User: The target is an archaeal protein from Candidatus Altiarchaeales with a ribosomal protein eL8/eL30/eS12/Gadd45 domain.

Target sequence, possibly one domain of the protein: MKKLTKNLDIMLKTGEALMGSNSVMKRLLTGKAKLVLFTENCPDDIKERVVYYSRLAKTPCHEIKASSLELGSMCKTQYPVSVMAIINQGDSEITELFK

Starting minibinder: PREAERKFRRLERRLERLERIAKREGDKEALEDVKYEQFVLKELEEAYEKVKGDDSEEARKKRQLVLRAEDISEEKIDSLEREIRRKERRR

Predicted complex (target, then binder):
Amino acid sequence: MKKLTKNLDIMLKTGEALMGSNSVMKRLLTGKAKLVLFTENCPDDIKERVVYYSRLAKTPCHEIKASSLELGSMCKTQYPVSVMAIINQGDSEITELFK
Amino acid sequence: PREAERKFRRLERRLERLERIAKREGDKEALEDVKYEQFVLKELEEAYEKVKGDDSEEARKKRQLVLRAEDISEEKIDSLEREIRRKERRR
Repeated sequence: MKKLTKNLDIMLKTGEALMGSNSVMKRLLTGKAKLVLFTENCPDDIKERVVYYSRLAKTPCHEIKASSLELGSMCKTQYPVSVMAIINQGDSEITELFK
Repeated sequence: PREAERKFRRLERRLERLERIAKREGDKEALEDVKYEQFVLKELEEAYEKVKGDDSEEARKKRQLVLRAEDISEEKIDSLEREIRRKERRR
């Protein structure tokens, strides 16, 4: 978890991400992302859609061992985040954490 | 502390009402948004319960994060209600 938090911080400062299921779904329908992450407590219907559209977009998609509140805190959003997409990892090694 | 708990229940009741309206109107998009906000509110309430009696600095910081997120949730529920009511009135 500490490695994920560190890489998220670097990615958000030097890269680009989208947060929220609607933003991520829209991106996957119109383009690609480097990585999609969803939380362990992500609602099942959202999880199914995220996995399905990630597969169609050929974008890696992984569950993280964190709650939506914890992911939101790591990203400093002040609101729970169940789904996020990494568009540009910047100087982070975030994509390497999920190989 | 007791104000936060009353707010959770108030927001839950608002979402239950909006859920009934969205179902009645066949507004599937609104229903999905309502259900997501219900999920968020439940997560926040559970997090609050774990720390509400804890005097530690870590618990205090956690409570502040939850309370801030509750305020943001209220703003999202306000926006959702306005949209649902707007659609209802146009019928």

What is the site like?

Advisor: Target loops carrying Asn41, Pro43 and Gln78 to Ser82 lie alongside helical residues such as Ile46, Arg49 and Leu69. The binder meets them with its second and third helices. All structures and binding effects here are model predictions, not experimental findings. Each mutant is compared with the template, the best design so far.

User: What do F39L and R68Y do? Binder Phe39 rests against target Asn41 and Pro43, and binder Arg68 hydrogen-bonds to target Gln78.

Advisor: The mutant ranks far lower and cannot be placed reliably on the target. Losing the ring at 39 or the hydrogen bond at 68 might contribute, but their effects cannot be separated.

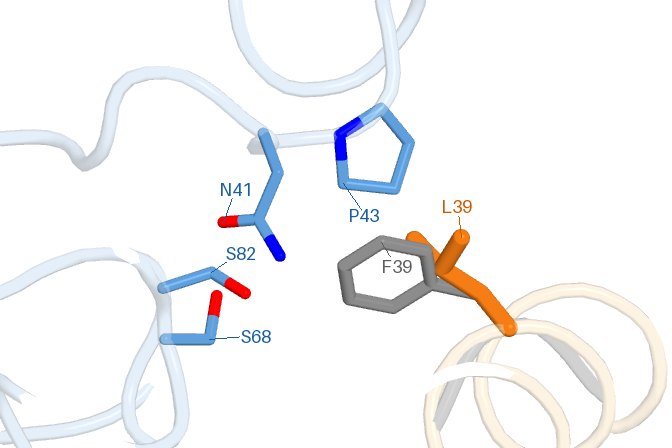
F39L laid onto the template's pose near target Asn41 and Pro43, with the old side chain gray, the new one orange and target residues blue. Here and below, any dashes link polar atoms that lie close in one sampled model; the text follows the consensus of the predictions, so the two can differ.

User: And E43D? Binder Glu43 hydrogen-bonds to target Asn41 and the backbone of Ser68 and Leu69.

Advisor: Predicted binding diminishes sharply, and the binding mode becomes uncertain. Aspartate keeps the charge but is one carbon shorter, so reach probably matters.

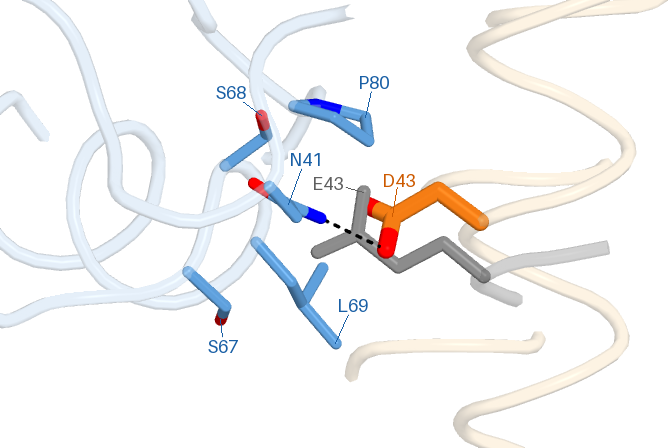
E43D near target Asn41, Ser68 and Leu69.

User: What about V66M, R68N and K76M? In the binder's third helix, Val66 grazes target Leu69, Arg68 bonds to target Gln78, and Lys76 lies against target Tyr79.

Advisor: This is a much poorer predicted binder, with no dependable placement. Any of the three could be responsible.

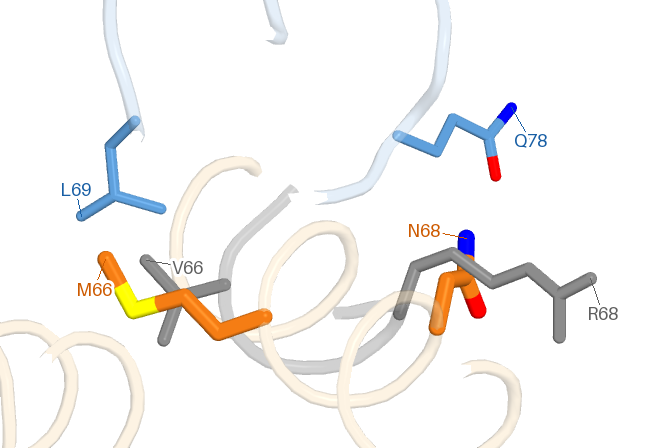
R68N and V66M near target Leu69 and Gln78.

User: Suppose F39W and R68K come with I72M, where binder Ile72 touches target Gln78 and Tyr79?

Advisor: The mutant underperforms in silico, and its position is unresolved. Each substitution keeps the general chemistry, so altered shape may be the difficulty.

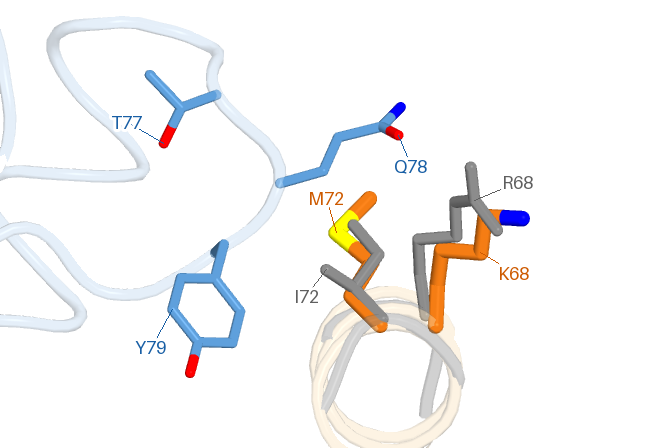
I72M and R68K laid onto the template's pose near target Gln78 and Tyr79.

User: How does F39W fare with V40I? Binder Val40 sits against target Tyr79 and Pro80.

Advisor: It ranks lower, again without a trustworthy complex. Both side chains grow, which may crowd the target's loops.

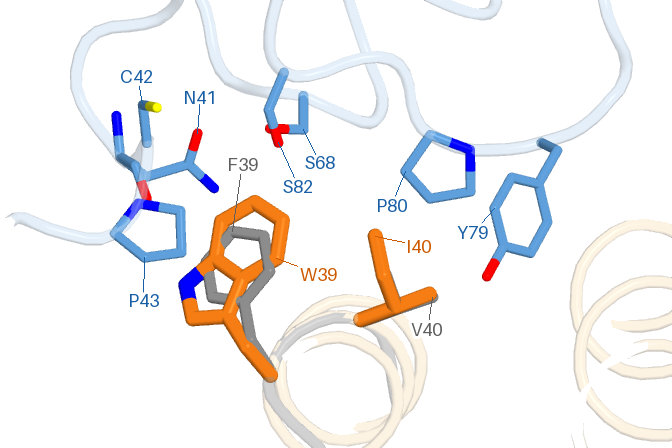
F39W and V40I laid onto the template's pose near target Asn41, Pro43, Tyr79 and Pro80.

User: What of F39Y, V66P and I72Q, at positions facing target Pro43, Leu69 and Tyr79 respectively?

Advisor: A far weaker binder is expected, and no clear arrangement emerges. Proline can disrupt a helix and glutamine makes a nonpolar contact polar, though neither is tested alone.

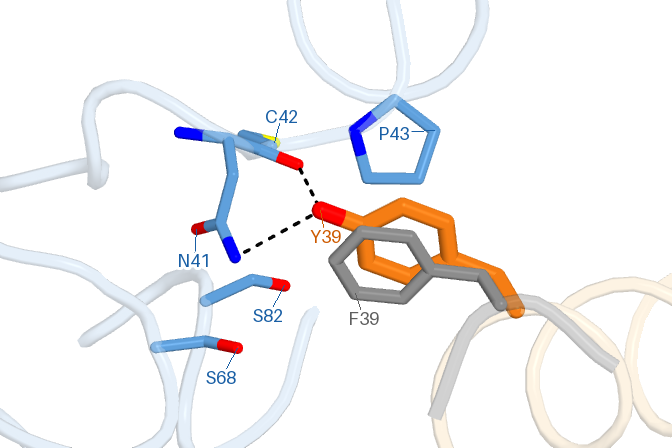
F39Y near target Asn41, Pro43 and Ser82.

User: And A4V with F39H? Binder Ala4, in the first helix, has no lasting target contact, while Phe39 meets target Asn41 and Pro43.

Advisor: This mutant outperforms the template in silico and replaces it. His39 keeps both contacts and adds a hydrogen bond to target Ser82, while Val4 stays off the interface. A compact polar ring plausibly suits this spot, though its effect is not isolated. Elsewhere, binder Glu29 and Glu32 gain bonds to target Asn22 and Ser21, while binder Tyr36 and Glu43 each lose one.

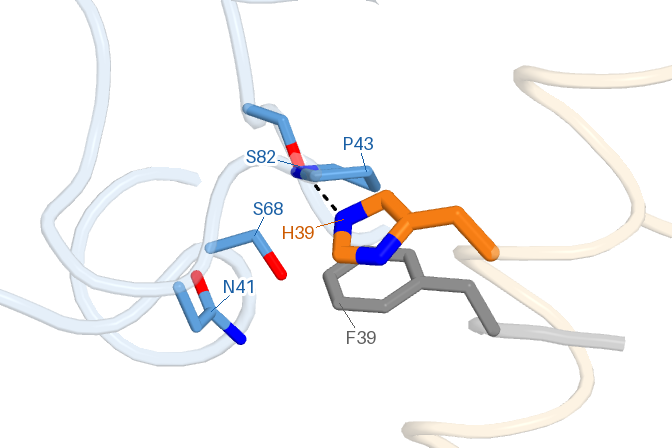
F39H near target Asn41, Pro43 and Ser82.

User: What happens with D33G and H39Y? Binder Asp33 hydrogen-bonds to target Asn22, and His39 to target Ser82.

Advisor: The pair is predicted to diminish binding greatly, leaving the docking uncertain. Glycine may loosen the helix, and tyrosine may be too long for the histidine's niche.

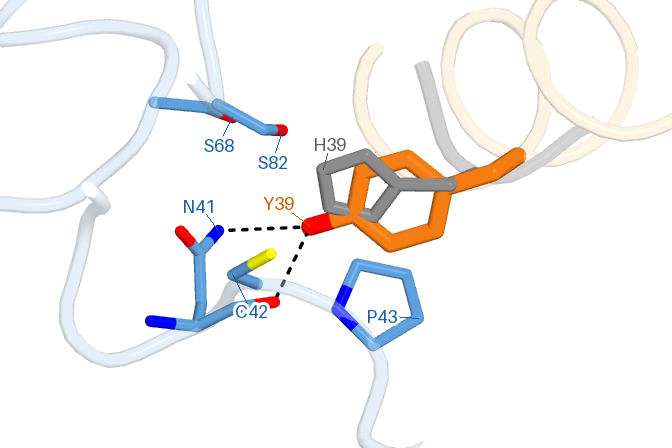
H39Y near target Asn41, Pro43 and Ser82.

User: How about Y36K and L44I? Binder Tyr36 nestles among target Gly20, Ser21, Ile46 and Ser82, bonding to the Ser82 backbone. Binder Leu44 touches target Pro80.

Advisor: The mutant ranks much lower and has no convincing fit. Lysine probably cannot fill the ring's space, though branching at 44 could also matter.

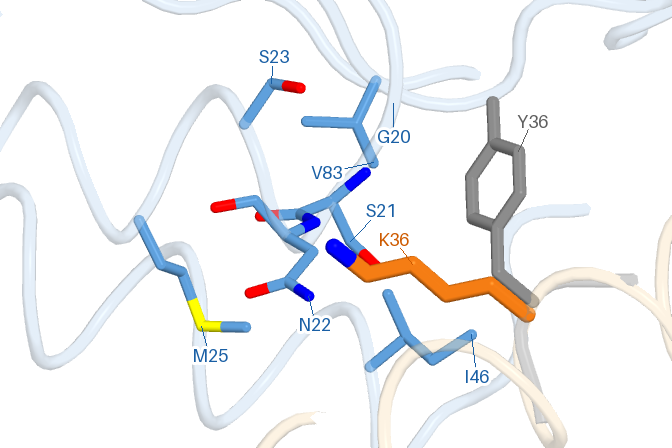
Y36K laid onto the template's pose near target Gly20, Ser21 and Ile46.

User: And S73Q? Binder Ser73 touches target Tyr79.

Advisor: It is a better predicted binder and becomes the template. Gln73 still meets Tyr79, and binder Glu43 regains its bond to the target's Ser68 backbone. The longer side chain may reach the tyrosine more easily.

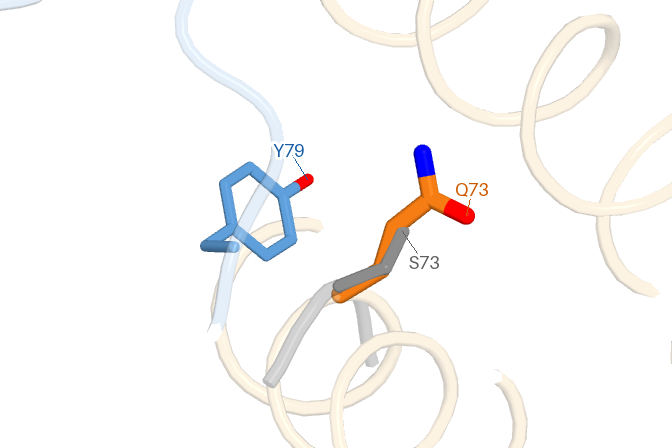
S73Q beside target Tyr79.

User: What about E29D, D33M and R68G? Binder Glu29 forms a salt bridge with target Lys26 and a backbone hydrogen bond to target Asn22. Asp33 also bonds to Asn22, and Arg68 to target Gln78.

Advisor: Together they are predicted to boost binding, and all three carry forward. Asp29 keeps the salt bridge, Met33 lies against Asn22, and Gly68 has no lasting contact. The three hydrogen bonds are gone, so they appear dispensable, but the contacts do not explain the gain.

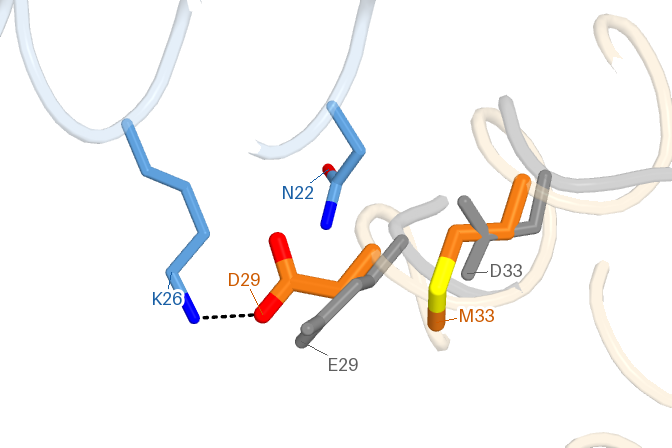
E29D and D33M near target Asn22 and Lys26.

User: Consider E32F, H39F and Q73G. Binder Glu32 bonds to target Ser21 and forms a salt bridge with target Arg49. His39 bonds to target Ser82, and Gln73 now bonds to target Tyr79.

Advisor: This mutant badly underperforms in silico. Both phenylalanines lie against the target, and Gly73 only brushes Tyr79. All those polar links disappear, a likely cost, and binder Asp29 switches from target Lys26 to Arg49.

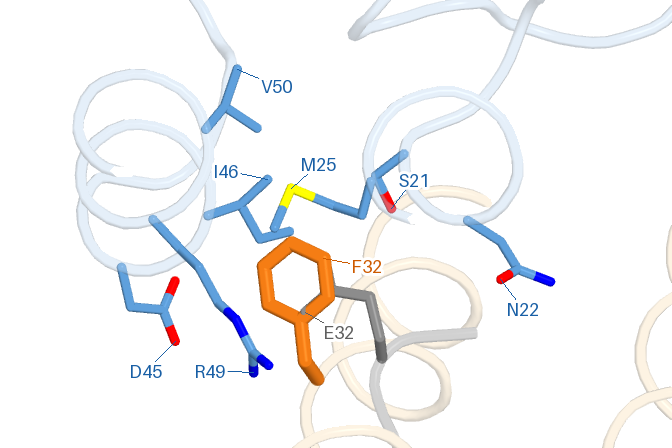
E32F near target Ser21, Met25, Ile46 and Arg49.

User: What does E37H do? Binder Glu37 hydrogen-bonds to target Tyr79.

Advisor: It is expected to be a much weaker binder, with no settled orientation. Histidine probably cannot reproduce the carboxylate's bond to the tyrosine.

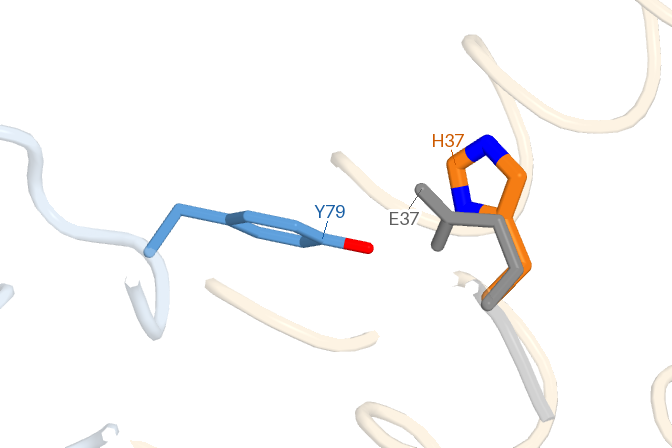
E37H laid onto the template's pose beside target Tyr79.

User: And E32L, E37H and A69S together? The glutamates engage target Ser21, Arg49 and Tyr79, while binder Ala69 skims target Gln78 to Pro80.

Advisor: The ranking falls far lower. Binder Ser69 gains a bond to the Gln78 backbone, but His37 has no stable contact, and Leu32 touches target Asp45 and Arg49 without a salt bridge. One new bond apparently cannot offset the losses.

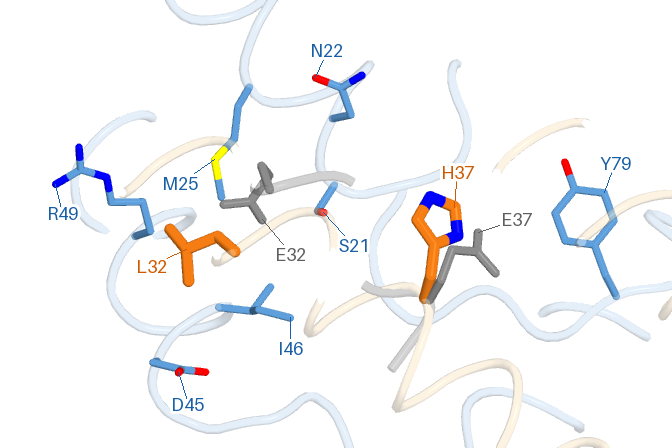
E32L and E37H near target Ser21, Arg49 and Tyr79.

User: How do I72T and R86E fare? Binder Ile72 touches target Gln78 and Tyr79, and binder Arg86 has no regular target partner.

Advisor: They make a far poorer predicted binder. Thr72 retains only Tyr79, and Glu86 stays off the interface. Binder Asp29 and Glu32 also lose their links to target Lys26 and Ser21, suggesting a wider shift.

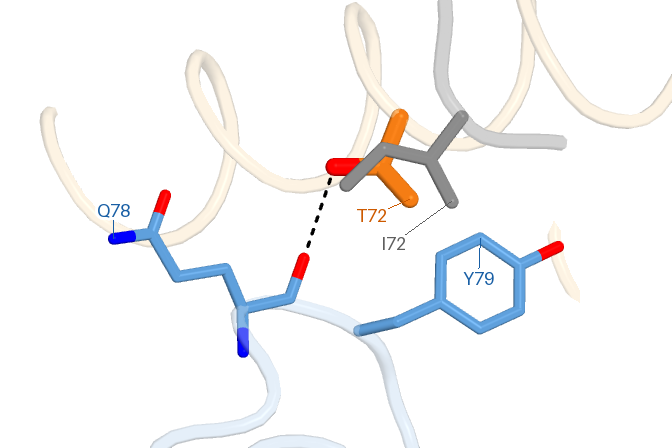
I72T near target Gln78 and Tyr79.

User: What about E32L alone, replacing the partner of target Ser21 and Arg49?

Advisor: Binding is predicted to diminish steeply. Leu32 touches target Ser21 and Met25 but can form neither polar link, and binder Asp29 loses target Lys26. As with phenylalanine, nonpolar contact seems a poor exchange for the carboxylate.

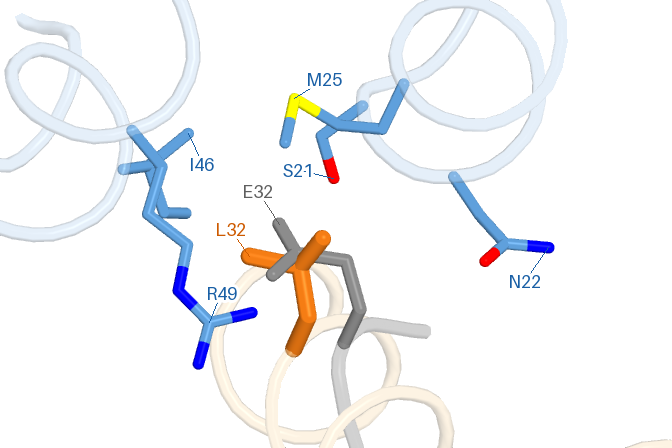
E32L near target Ser21, Met25 and Arg49.

User: And I72T alone, beside target Gln78 and Tyr79?

Advisor: It ranks far lower, so R86E is not needed for a large drop. Thr72 touches Tyr79 and bonds to the Gln78 backbone, yet the links to target Lys26 and Ser21 vanish again. Isoleucine's nonpolar, branched shape may help seat the whole binder.

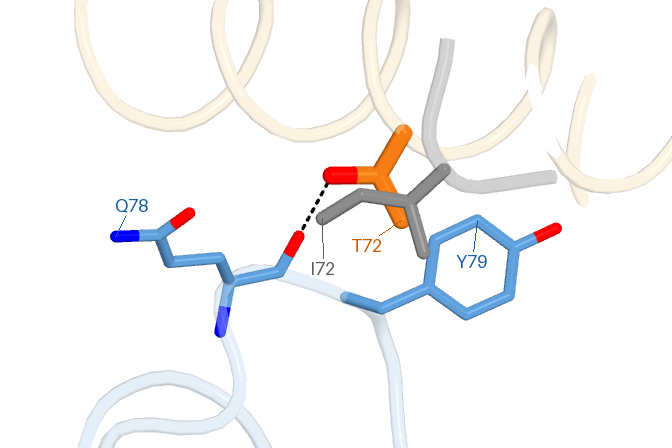
I72T beside target Gln78 and Tyr79.

User: Which design is best overall, and what does this target want?

Advisor: The template carrying A4V, E29D, D33M, F39H, R68G and S73Q ranks far higher than the start, with a confidently predicted interface.

Final sequence: PREVERKFRRLERRLERLERIAKREGDKDALEMVKYEQHVLKELEEAYEKVKGDDSEEARKKRQLVLGAEDIQEEKIDSLEREIRRKERRR

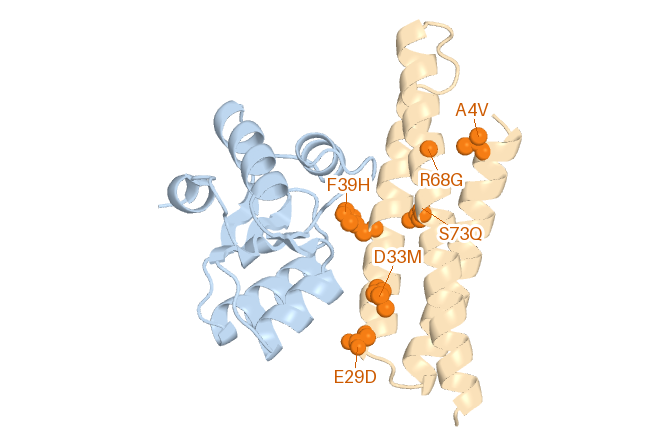
The final complex, with the target pale blue, the binder pale orange and side chains that differ from the start as orange spheres.

The predictions favor three binder glutamates: Glu32 for target Ser21 and Arg49, Glu37 for target Tyr79, and Glu43 for target Asn41, Ser68 and Leu69. They also favor binder Ile72 and Gln73 against Tyr79. Each of these five is supported by a single substitution.

With less direct evidence, they favor a compact polar ring at binder position 39, tyrosine at 36, nonpolar Val40 and Leu44 against target Pro80, and an acid at 29 facing target Lys26. Positions 33 and 68 can do without their original hydrogen bonds.

The changes to avoid are shortening Glu43, making 32 nonpolar, putting histidine at 37 or threonine at 72, and possibly placing a large ring at 39.